User: The target is a bacterial bifunctional deaminase-reductase C-terminal domain-containing protein from Bacillota.

Target sequence: MRNQRKIVLFIAQSLDGYIATKEDSLDWLFKVEGEGDNGYSEFLETIDTILLGKRTYDWIMKHEKGLFPYQNKGCYVFSRSTIGDKDHVTFVNEDIVHFTTSLKNEDGKNIWIVGGGDLLHTFLKEKLVDELILTVAPTIIGDGIPLFKAGHYQLDLSLKGARSFNQFIELHYTVKK

Starting binder: DDDDDDVEFFKKLEPAVAYAYLNMFRAYRNGLISKEEALAIFRSIGANDPEFMISILRKYEESQEQQ

This is the structural model for those sequences.
Amino acid sequence: MRNQRKIVLFIAQSLDGYIATKEDSLDWLFKVEGEGDNGYSEFLETIDTILLGKRTYDWIMKHEKGLFPYQNKGCYVFSRSTIGDKDHVTFVNEDIVHFTTSLKNEDGKNIWIVGGGDLLHTFLKEKLVDELILTVAPTIIGDGIPLFKAGHYQLDLSLKGARSFNQFIELHYTVKK
Amino acid sequence: DDDDDDVEFFKKLEPAVAYAYLNMFRAYRNGLISKEEALAIFRSIGANDPEFMISILRKYEESQEQQ
């Protein structure tokens, strides 16, 4: 049986589960000593596709210089109102579960669920995420933008691996089905 | 630099992505890799304008050196 493509969450967080302060600051993260790119380029070699929500895509594209940090990957943006394609981006006006299941059955590398937070919450709730790669900074910030929103879901995980990047610990989990 | 839209854009990237760019920029700034090597790395990890990314990162780092 051929393995399906996997939906992977790859992200950094504080020890207490936040991805940013309430002011959207990452200064607490930037002060931490890591190692190289903390495995980002290695991760990128495992994927060929990213998934974005419309709000996150619109935020990325609001800069006049077109600073798009995912240039080398296929890109799908979930949007109810936008149709058609732009260069390397395909807009998806379909049921998220159905589209994602179909995408996983195609040939290719893994798929990175980038966000935003509402899209990620939907993916977690619908059990679409297959693997989590979490880089944990040695910082407790006490409040902020949580990685995992409160909701009506529970996911059990199996540890696939753990490694350090200087002061960071990377946790690699698979999601139990 | 608190009032620059470009620095604010960088600070709001996905945390792991932002860190990757910053730490490789620091490697260049500290002489561990050349500018050409940094540009190639940024291009390989998806920056559509590596020169502009370097300029943003330099501006961010300079703002952190102020007191």
């Amino acid at each position: 049986m051929r393995n399906q493509r996997k939906i992977v969450l790859f992200i950094a967080q504080s020890l207490d589960g936040y991805i940013a302060t309430k002011e959207d600051s990452l200064d607490w993260l930037f002060k931490v000593e890591g190692e190289g790119d903390n495995g980002y380029s290695e991760f990128l070699e495992t994927i060929d596709t990213i998934l974005l929500g419309k709000r996150t895509y619109d935020w990325i594209m609001k800069h006049e210089k077109g600073l798009f940090p995912y240039q080398n990957k296929g890109c799908y943006v979930f949007s109810r109102s936008t149709i058609g394609d732009k260069d390397h981006v395909t807009f998806v006006n379909e049921d998220i579960v159905h589209f994602t299941t179909s995408l996983k059955n195609e040939d290719g590398k893994n798929i990175w669920i980038v966000g935003g937070g509402d899209l990620l919450h939907t993916f977690l709730k619908e059990k679409l995420v297959d693997e989590l790669i979490l880089t944990v900074a040695p910082t407790i910030i006490g409040d902020g933008i949580p990685l995992f929103k409160a909701g009506h879901y529970q996911l059990d995980l199996s540890l696939k691996g753990a490694r350090s990047f200087n002061q960071f610990i990377e946790l690699h989990y698979t999601v139990k089905k | 630099d608190d009032d620059d839209d470009d620095v604010e854009f960088f600070k709001k990237l996905e945390p792991a992505v932002a860190y990757a760019y910053l730490n490789m920029f620091r490697a260049y700034r500290n002489g561990l890799i050349s500018k050409e090597e940094a540009l190639a790395i940024f291009r390989s990890i998806g920056a559509n304008d590596p020169e502009f990314m370097i300029s943003i990162l330099r501006k961010y780092e300079e703002s952190q050196e102020q007191q």

All structures and binding effects discussed here come from computation rather than measurement.

What does K12R+I45Y+F52K do to the binder?

Model: Predicted affinity rises sharply, and this candidate becomes the working design. In the binder's third helix, I45 lay against target Y40, S41 and L44. Tyrosine keeps Y40 and L44 and hydrogen-bonds to target D37, so a ring with a polar tip plausibly suits this mixed surface. Binder R12 stays on target W59 but leaves D24, while binder K52 sits near the like charge of target K65. The tyrosine is the most appealing explanation, but no substitution is tested alone.

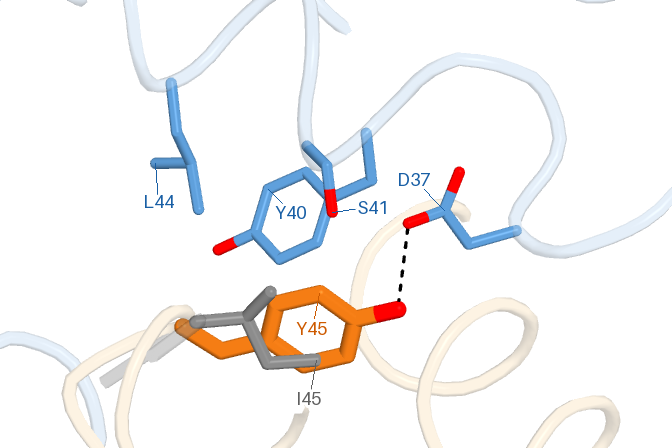
Binder I45Y with target D37, Y40, S41 and L44, showing the old side chain in gray, the new in orange and the target's residues in blue. In every panel, a dashed line is a polar contact in that particular model; the text goes by what most predictions agree on, which may be fewer bonds.

User: What about A16S?

Model: Predicted affinity is essentially unchanged, so the working design stays. In the binder's second helix, A16 nestles against target F10, I11 and A12. Serine keeps the first two and hydrogen-bonds to the A12 backbone, which may only repay the cost of taking its hydroxyl out of water.

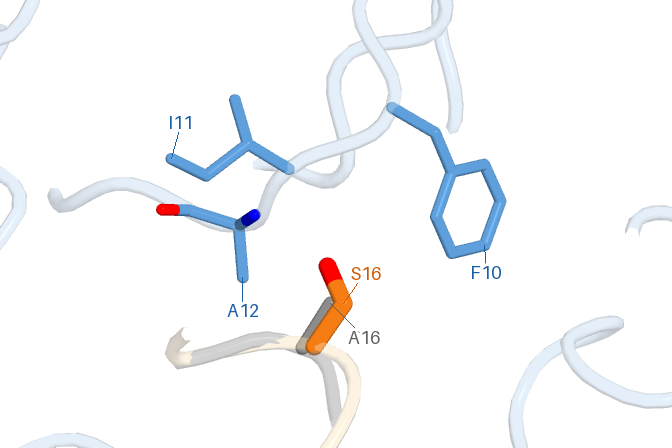
Binder A16S beside target F10, I11 and A12.

User: And D5E+A16S+S44G?

Model: The candidate ranks about level and is set aside. Binder position 5 only grazes target H63 with either acid, and S16 behaves as before. Binder position 44 bonds to target N72 through its own backbone, which glycine can still do.

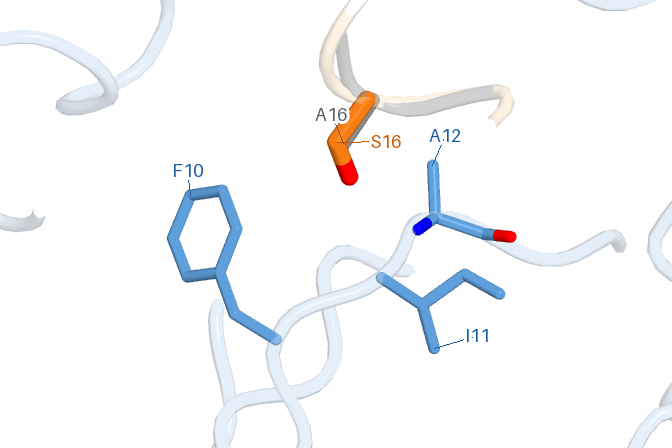
Binder A16S with target F10, I11 and A12.

User: How does E14I+G46I+N48R fare?

Model: It is expected to be a much weaker binder and is dropped. All three positions lie in binder loops. G46 made a backbone hydrogen bond with target Q71, which isoleucine gives up for contact with L67. Binder N48 bonded to the backbones of target G66 and F68, whereas arginine merely rests against G66. Binder position 14 shifts from target I11 to V114. Losing the bonds along the target's loop is a likely cause, though the blame cannot be divided.

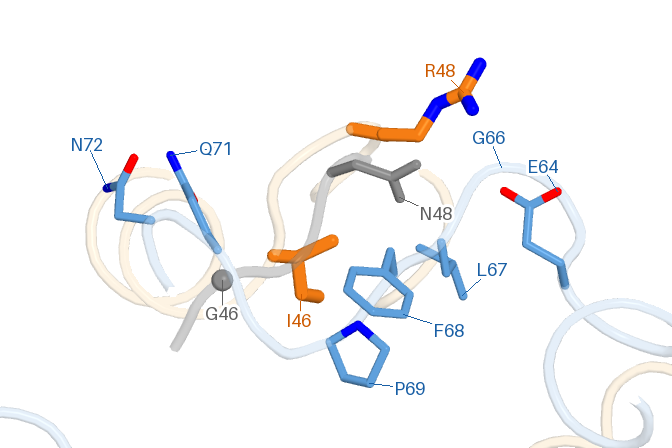
Binder N48R and G46I near target G66, L67, F68 and Q71.

User: What happens with F10L?

Model: Predicted affinity increases, and L10 joins the working design. Both side chains lean on target F30 from the binder's first helix. Nearby, binder D5 gains contact with target H63 and a hydrogen bond to the E64 backbone, and binder K11 meets target D24. The smaller hydrophobic residue may let the helix settle better, though the F30 contact itself does not explain the gain.

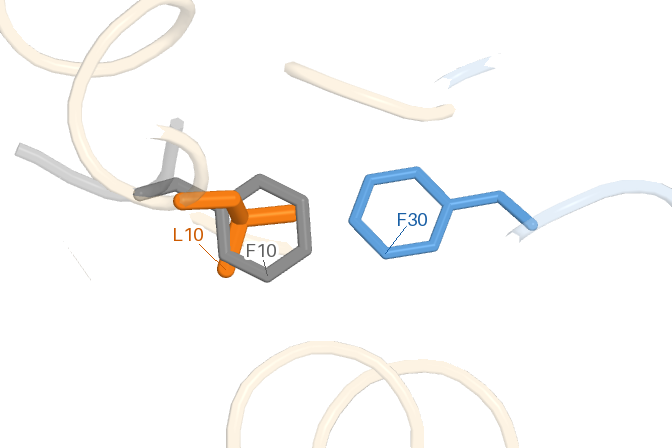
Binder F10L next to target F30.

User: What is the effect of M24N?

Model: The ranking hardly moves, and methionine stays. From the binder's second helix it covers target G36 and D37, while the shorter asparagine only brushes D37. That packing apparently contributes little.

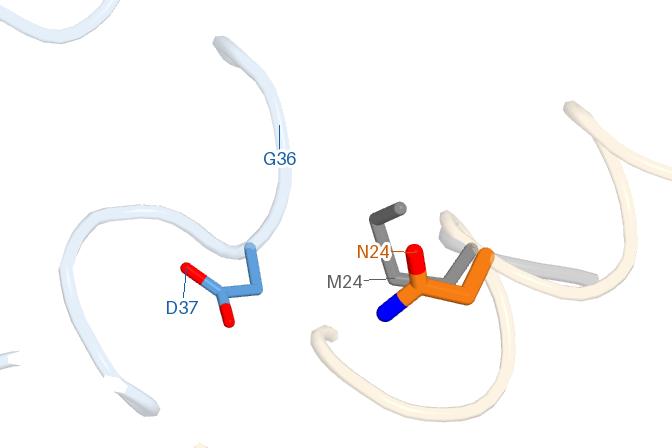
Binder M24N with target G36 and D37.

User: How about E14Q+V17T?

Model: This pair is expected to help, and both enter the working design. Binder V17, in the second helix, touched target Y40 and W112. Threonine is similar in shape, but its hydroxyl hydrogen-bonds to target Y40 and Y70. Binder Q14 sheds the glutamate's charge, keeps target I11, adds V114 and moves its hydrogen bond from the backbone of A12 to that of F10. Neutral polar groups seem to suit this partly hydrophobic patch, although either substitution could carry the gain.

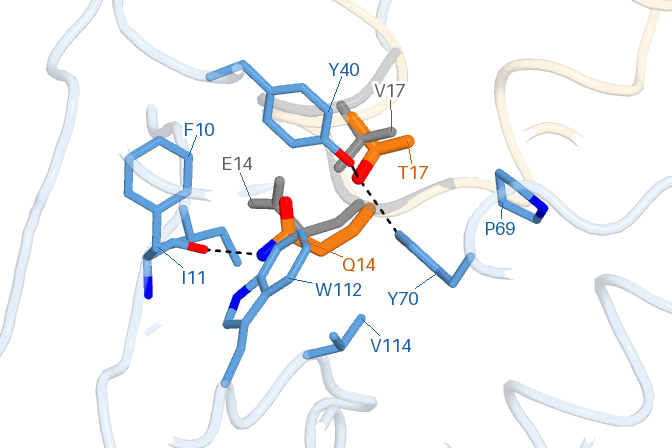
Binder E14Q and V17T among target F10, I11, Y40, Y70, W112 and V114.

User: What does Q64R do?

Model: Predicted affinity holds steady, so it is not adopted. Near the end of the binder's last helix, glutamine scarcely reaches target D27, and arginine forms a salt bridge with it. Water may compete well for these charges. Binder R12 also loses its contact with target K62 and a hydrogen bond to the W59 backbone, which could offset a gain.

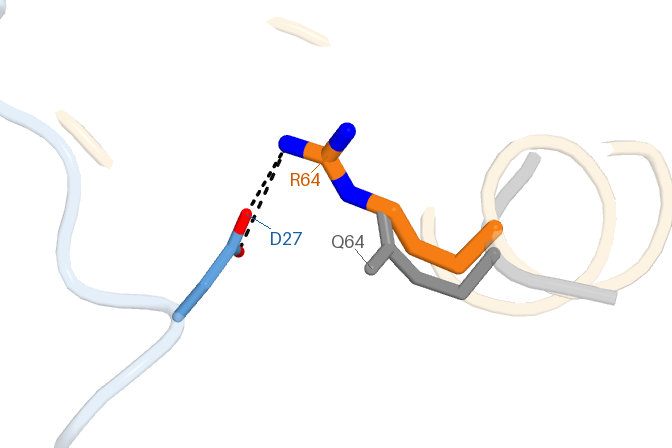
Binder Q64R beside target D27.

User: And N48S?

Model: It ranks alongside the working design, which keeps N48. Serine lets go of target G66 and L67 but preserves the hydrogen bonding to the F68 backbone and the contact with Q71. Since the arginine candidate lost those too, F68 looks like a more important partner than G66.

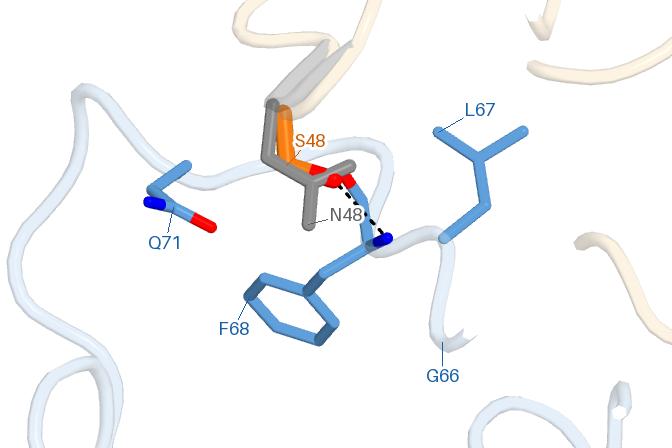
Binder N48S with target G66, L67, F68 and Q71.

User: What comes of D5E+K11Q+A16S?

Model: No real change in affinity is predicted, and none is kept. In the binder's first helix, Q11 trades lysine's contact with target D24 for one with S25, plus hydrogen bonds to D27 and the L26 backbone. Binder S16 again bonds to target A12, while binder E5 loses the bond to the target's E64 backbone. These polar exchanges may cancel, or each may matter little.

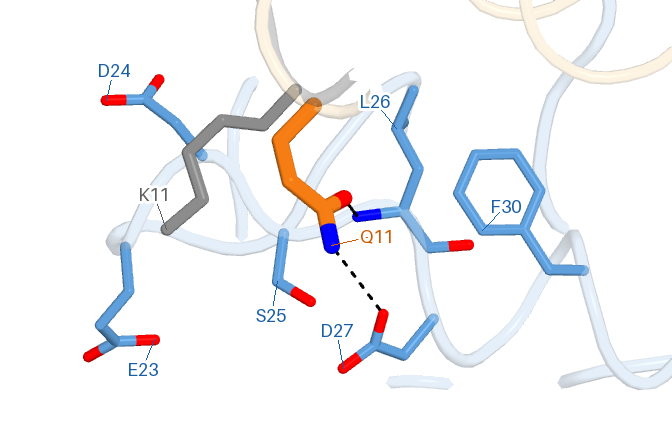
Binder K11Q near target D24, S25, L26 and D27.

User: What about S34T+N48S+S63R?

Model: The candidate ranks about the same and is left aside. Binder positions 34 and 63 make no lasting contact with the target before or after substitution. Binder S48 still holds the backbone of target F68, which fits its earlier neutral result.

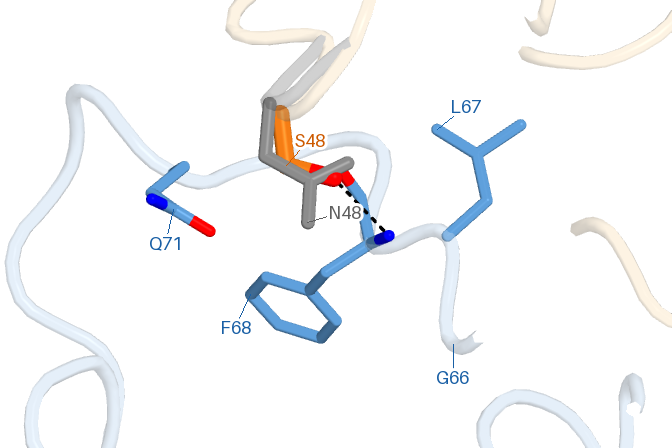
Binder N48S alongside target G66, L67, F68 and Q71.

User: How does D1S+A16S compare?

Model: Predicted affinity stays level, and the working design stands. The binder's first residue has no stable target partner as aspartate or serine. Binder S16 bonds to the target's A12 backbone but slips off I11, again with no net benefit.

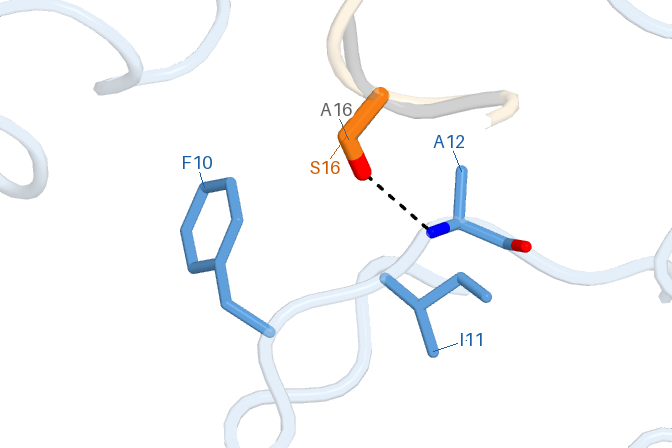
Binder A16S near target F10, I11 and A12.

User: And K11Q+N48S?

Model: Together they are expected to neither help nor hurt, so neither is retained. Binder Q11 again swaps target D24 for S25, L26 and D27, and binder S48 keeps its bonding to target F68. Binder R12 loses its bond to the target's W59 backbone, which suggests that bond is dispensable.

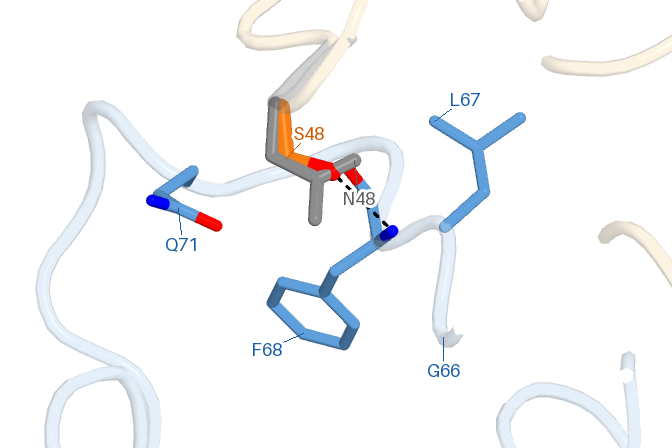
Binder N48S beside target G66, L67, F68 and Q71.

User: What happens with A18L+Y19F?

Model: Predicted affinity falls, and the working design is unchanged. In the binder's second helix, Y19 hydrogen-bonds to the backbones of target V32 and G34. Phenylalanine lacks the hydroxyl and loses those bonds, along with contact to target F30. Binder L18 keeps alanine's contact with target F30 and adds L26, but binder L10 comes away from F30. The missing hydroxyl, crowding by the leucine, or both could be responsible.

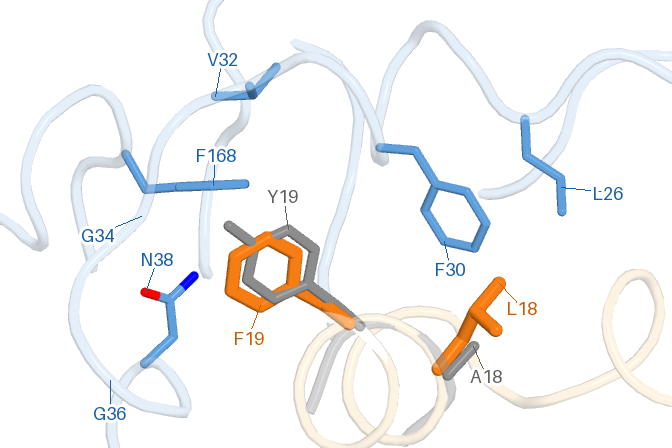
Binder Y19F and A18L with target L26, F30, V32, G34, N38 and F168.

User: What does K11I+A18I+G46N do?

Model: It ranks far lower and is discarded. Binder I11 makes only glancing contact with target D24 and L26. Binder I18 still meets target F30, but binder L10 again loses it, hinting that bulk at 18 displaces the first helix. Binder N46 keeps the backbone bond to target Q71 and adds contact with Y70, N72 and K73. Any cost there might be loop strain, since glycine allows bends that other residues resist. The contacts do not single out a cause.

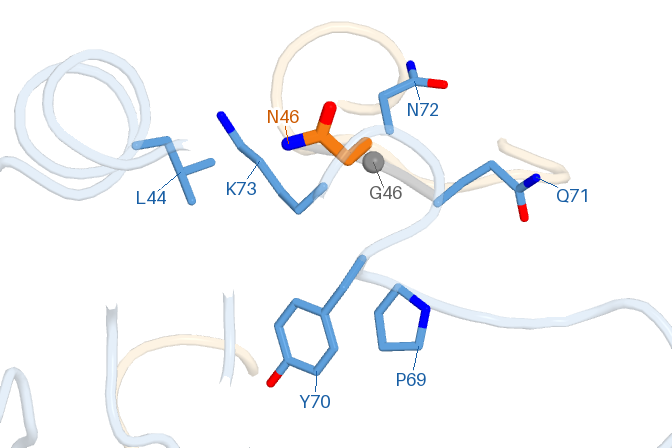
Binder G46N near target Y70, Q71, N72 and K73.

User: What about K11Q alone?

Model: Predicted affinity is much the same, so lysine remains. Glutamine again leaves target D24, touches S25 and bonds to L26 and D27, while binder R12 loosens its hold on target W59 and K62. New hydrogen bonds need not pay when other contacts are given up.

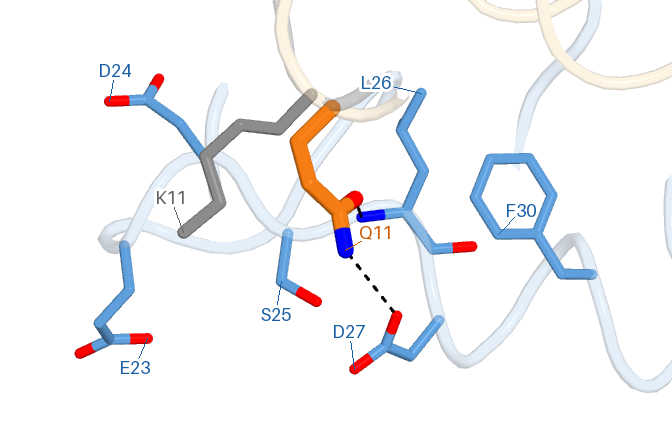
Binder K11Q with target D24, S25, L26 and D27.

User: And D5E+A16S+N48S?

Model: It is expected to bind about as well as the working design and does not replace it. Binder E5 keeps the bond to the target's E64 backbone but approaches that residue's negative charge. Binder S16 and S48 repeat their bonds to target A12 and F68, consistent with their neutral results alone.

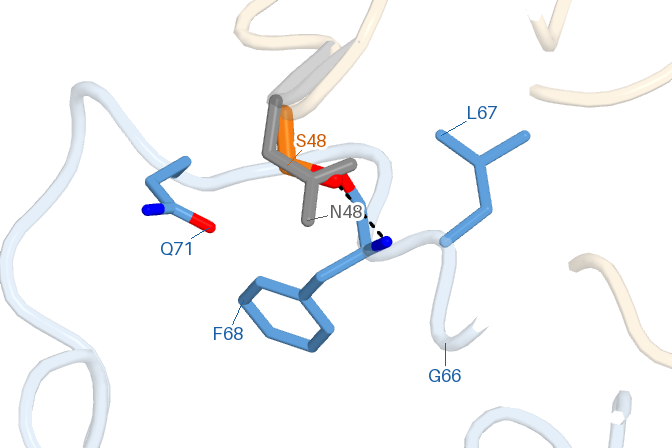
Binder N48S near target G66, L67, F68 and Q71.

User: Which design is best overall?

Model: The working design with F10L+K12R+E14Q+V17T+I45Y+F52K, which has a confidently modelled interface and is predicted to bind far more strongly than the start.

Final binder: DDDDDDVEFLKRLQPATAYAYLNMFRAYRNGLISKEEALAIFRSYGANDPEKMISILRKYEESQEQQ

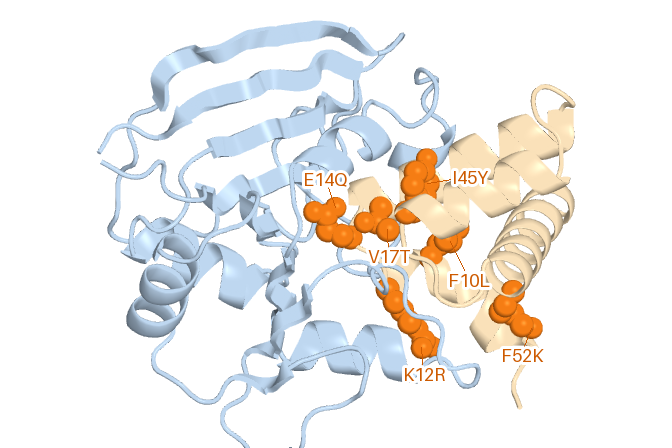
The whole final complex, with the target pale blue, the binder pale orange and side chains that differ from the start as orange spheres.

User: What does this target want from a binder?

Model: The predictions favor hydrophobic packing combined with well-placed neutral polar groups. Against target F30, they prefer leucine to phenylalanine at binder position 10. Around target I11, Y40, Y70 and D37, they favor binder Q14, T17 and Y45, though each arrived with other substitutions. Binder P15 and a small residue at 16 sit against target I11, and binder Y19 reaches the backbones of target V32 and G34. Along the target's loop at F68 and Q71, the favored binder residues are glycine at 46 and asparagine or serine at 48.

Candidates that enlarge binder A18, replace G46, remove the Y19 hydroxyl or place arginine at 48 all rank lower, so these changes are best avoided, with the caveat that none is tested alone. Extra polar bonds from binder positions 11, 16 and 64 bring no predicted gain.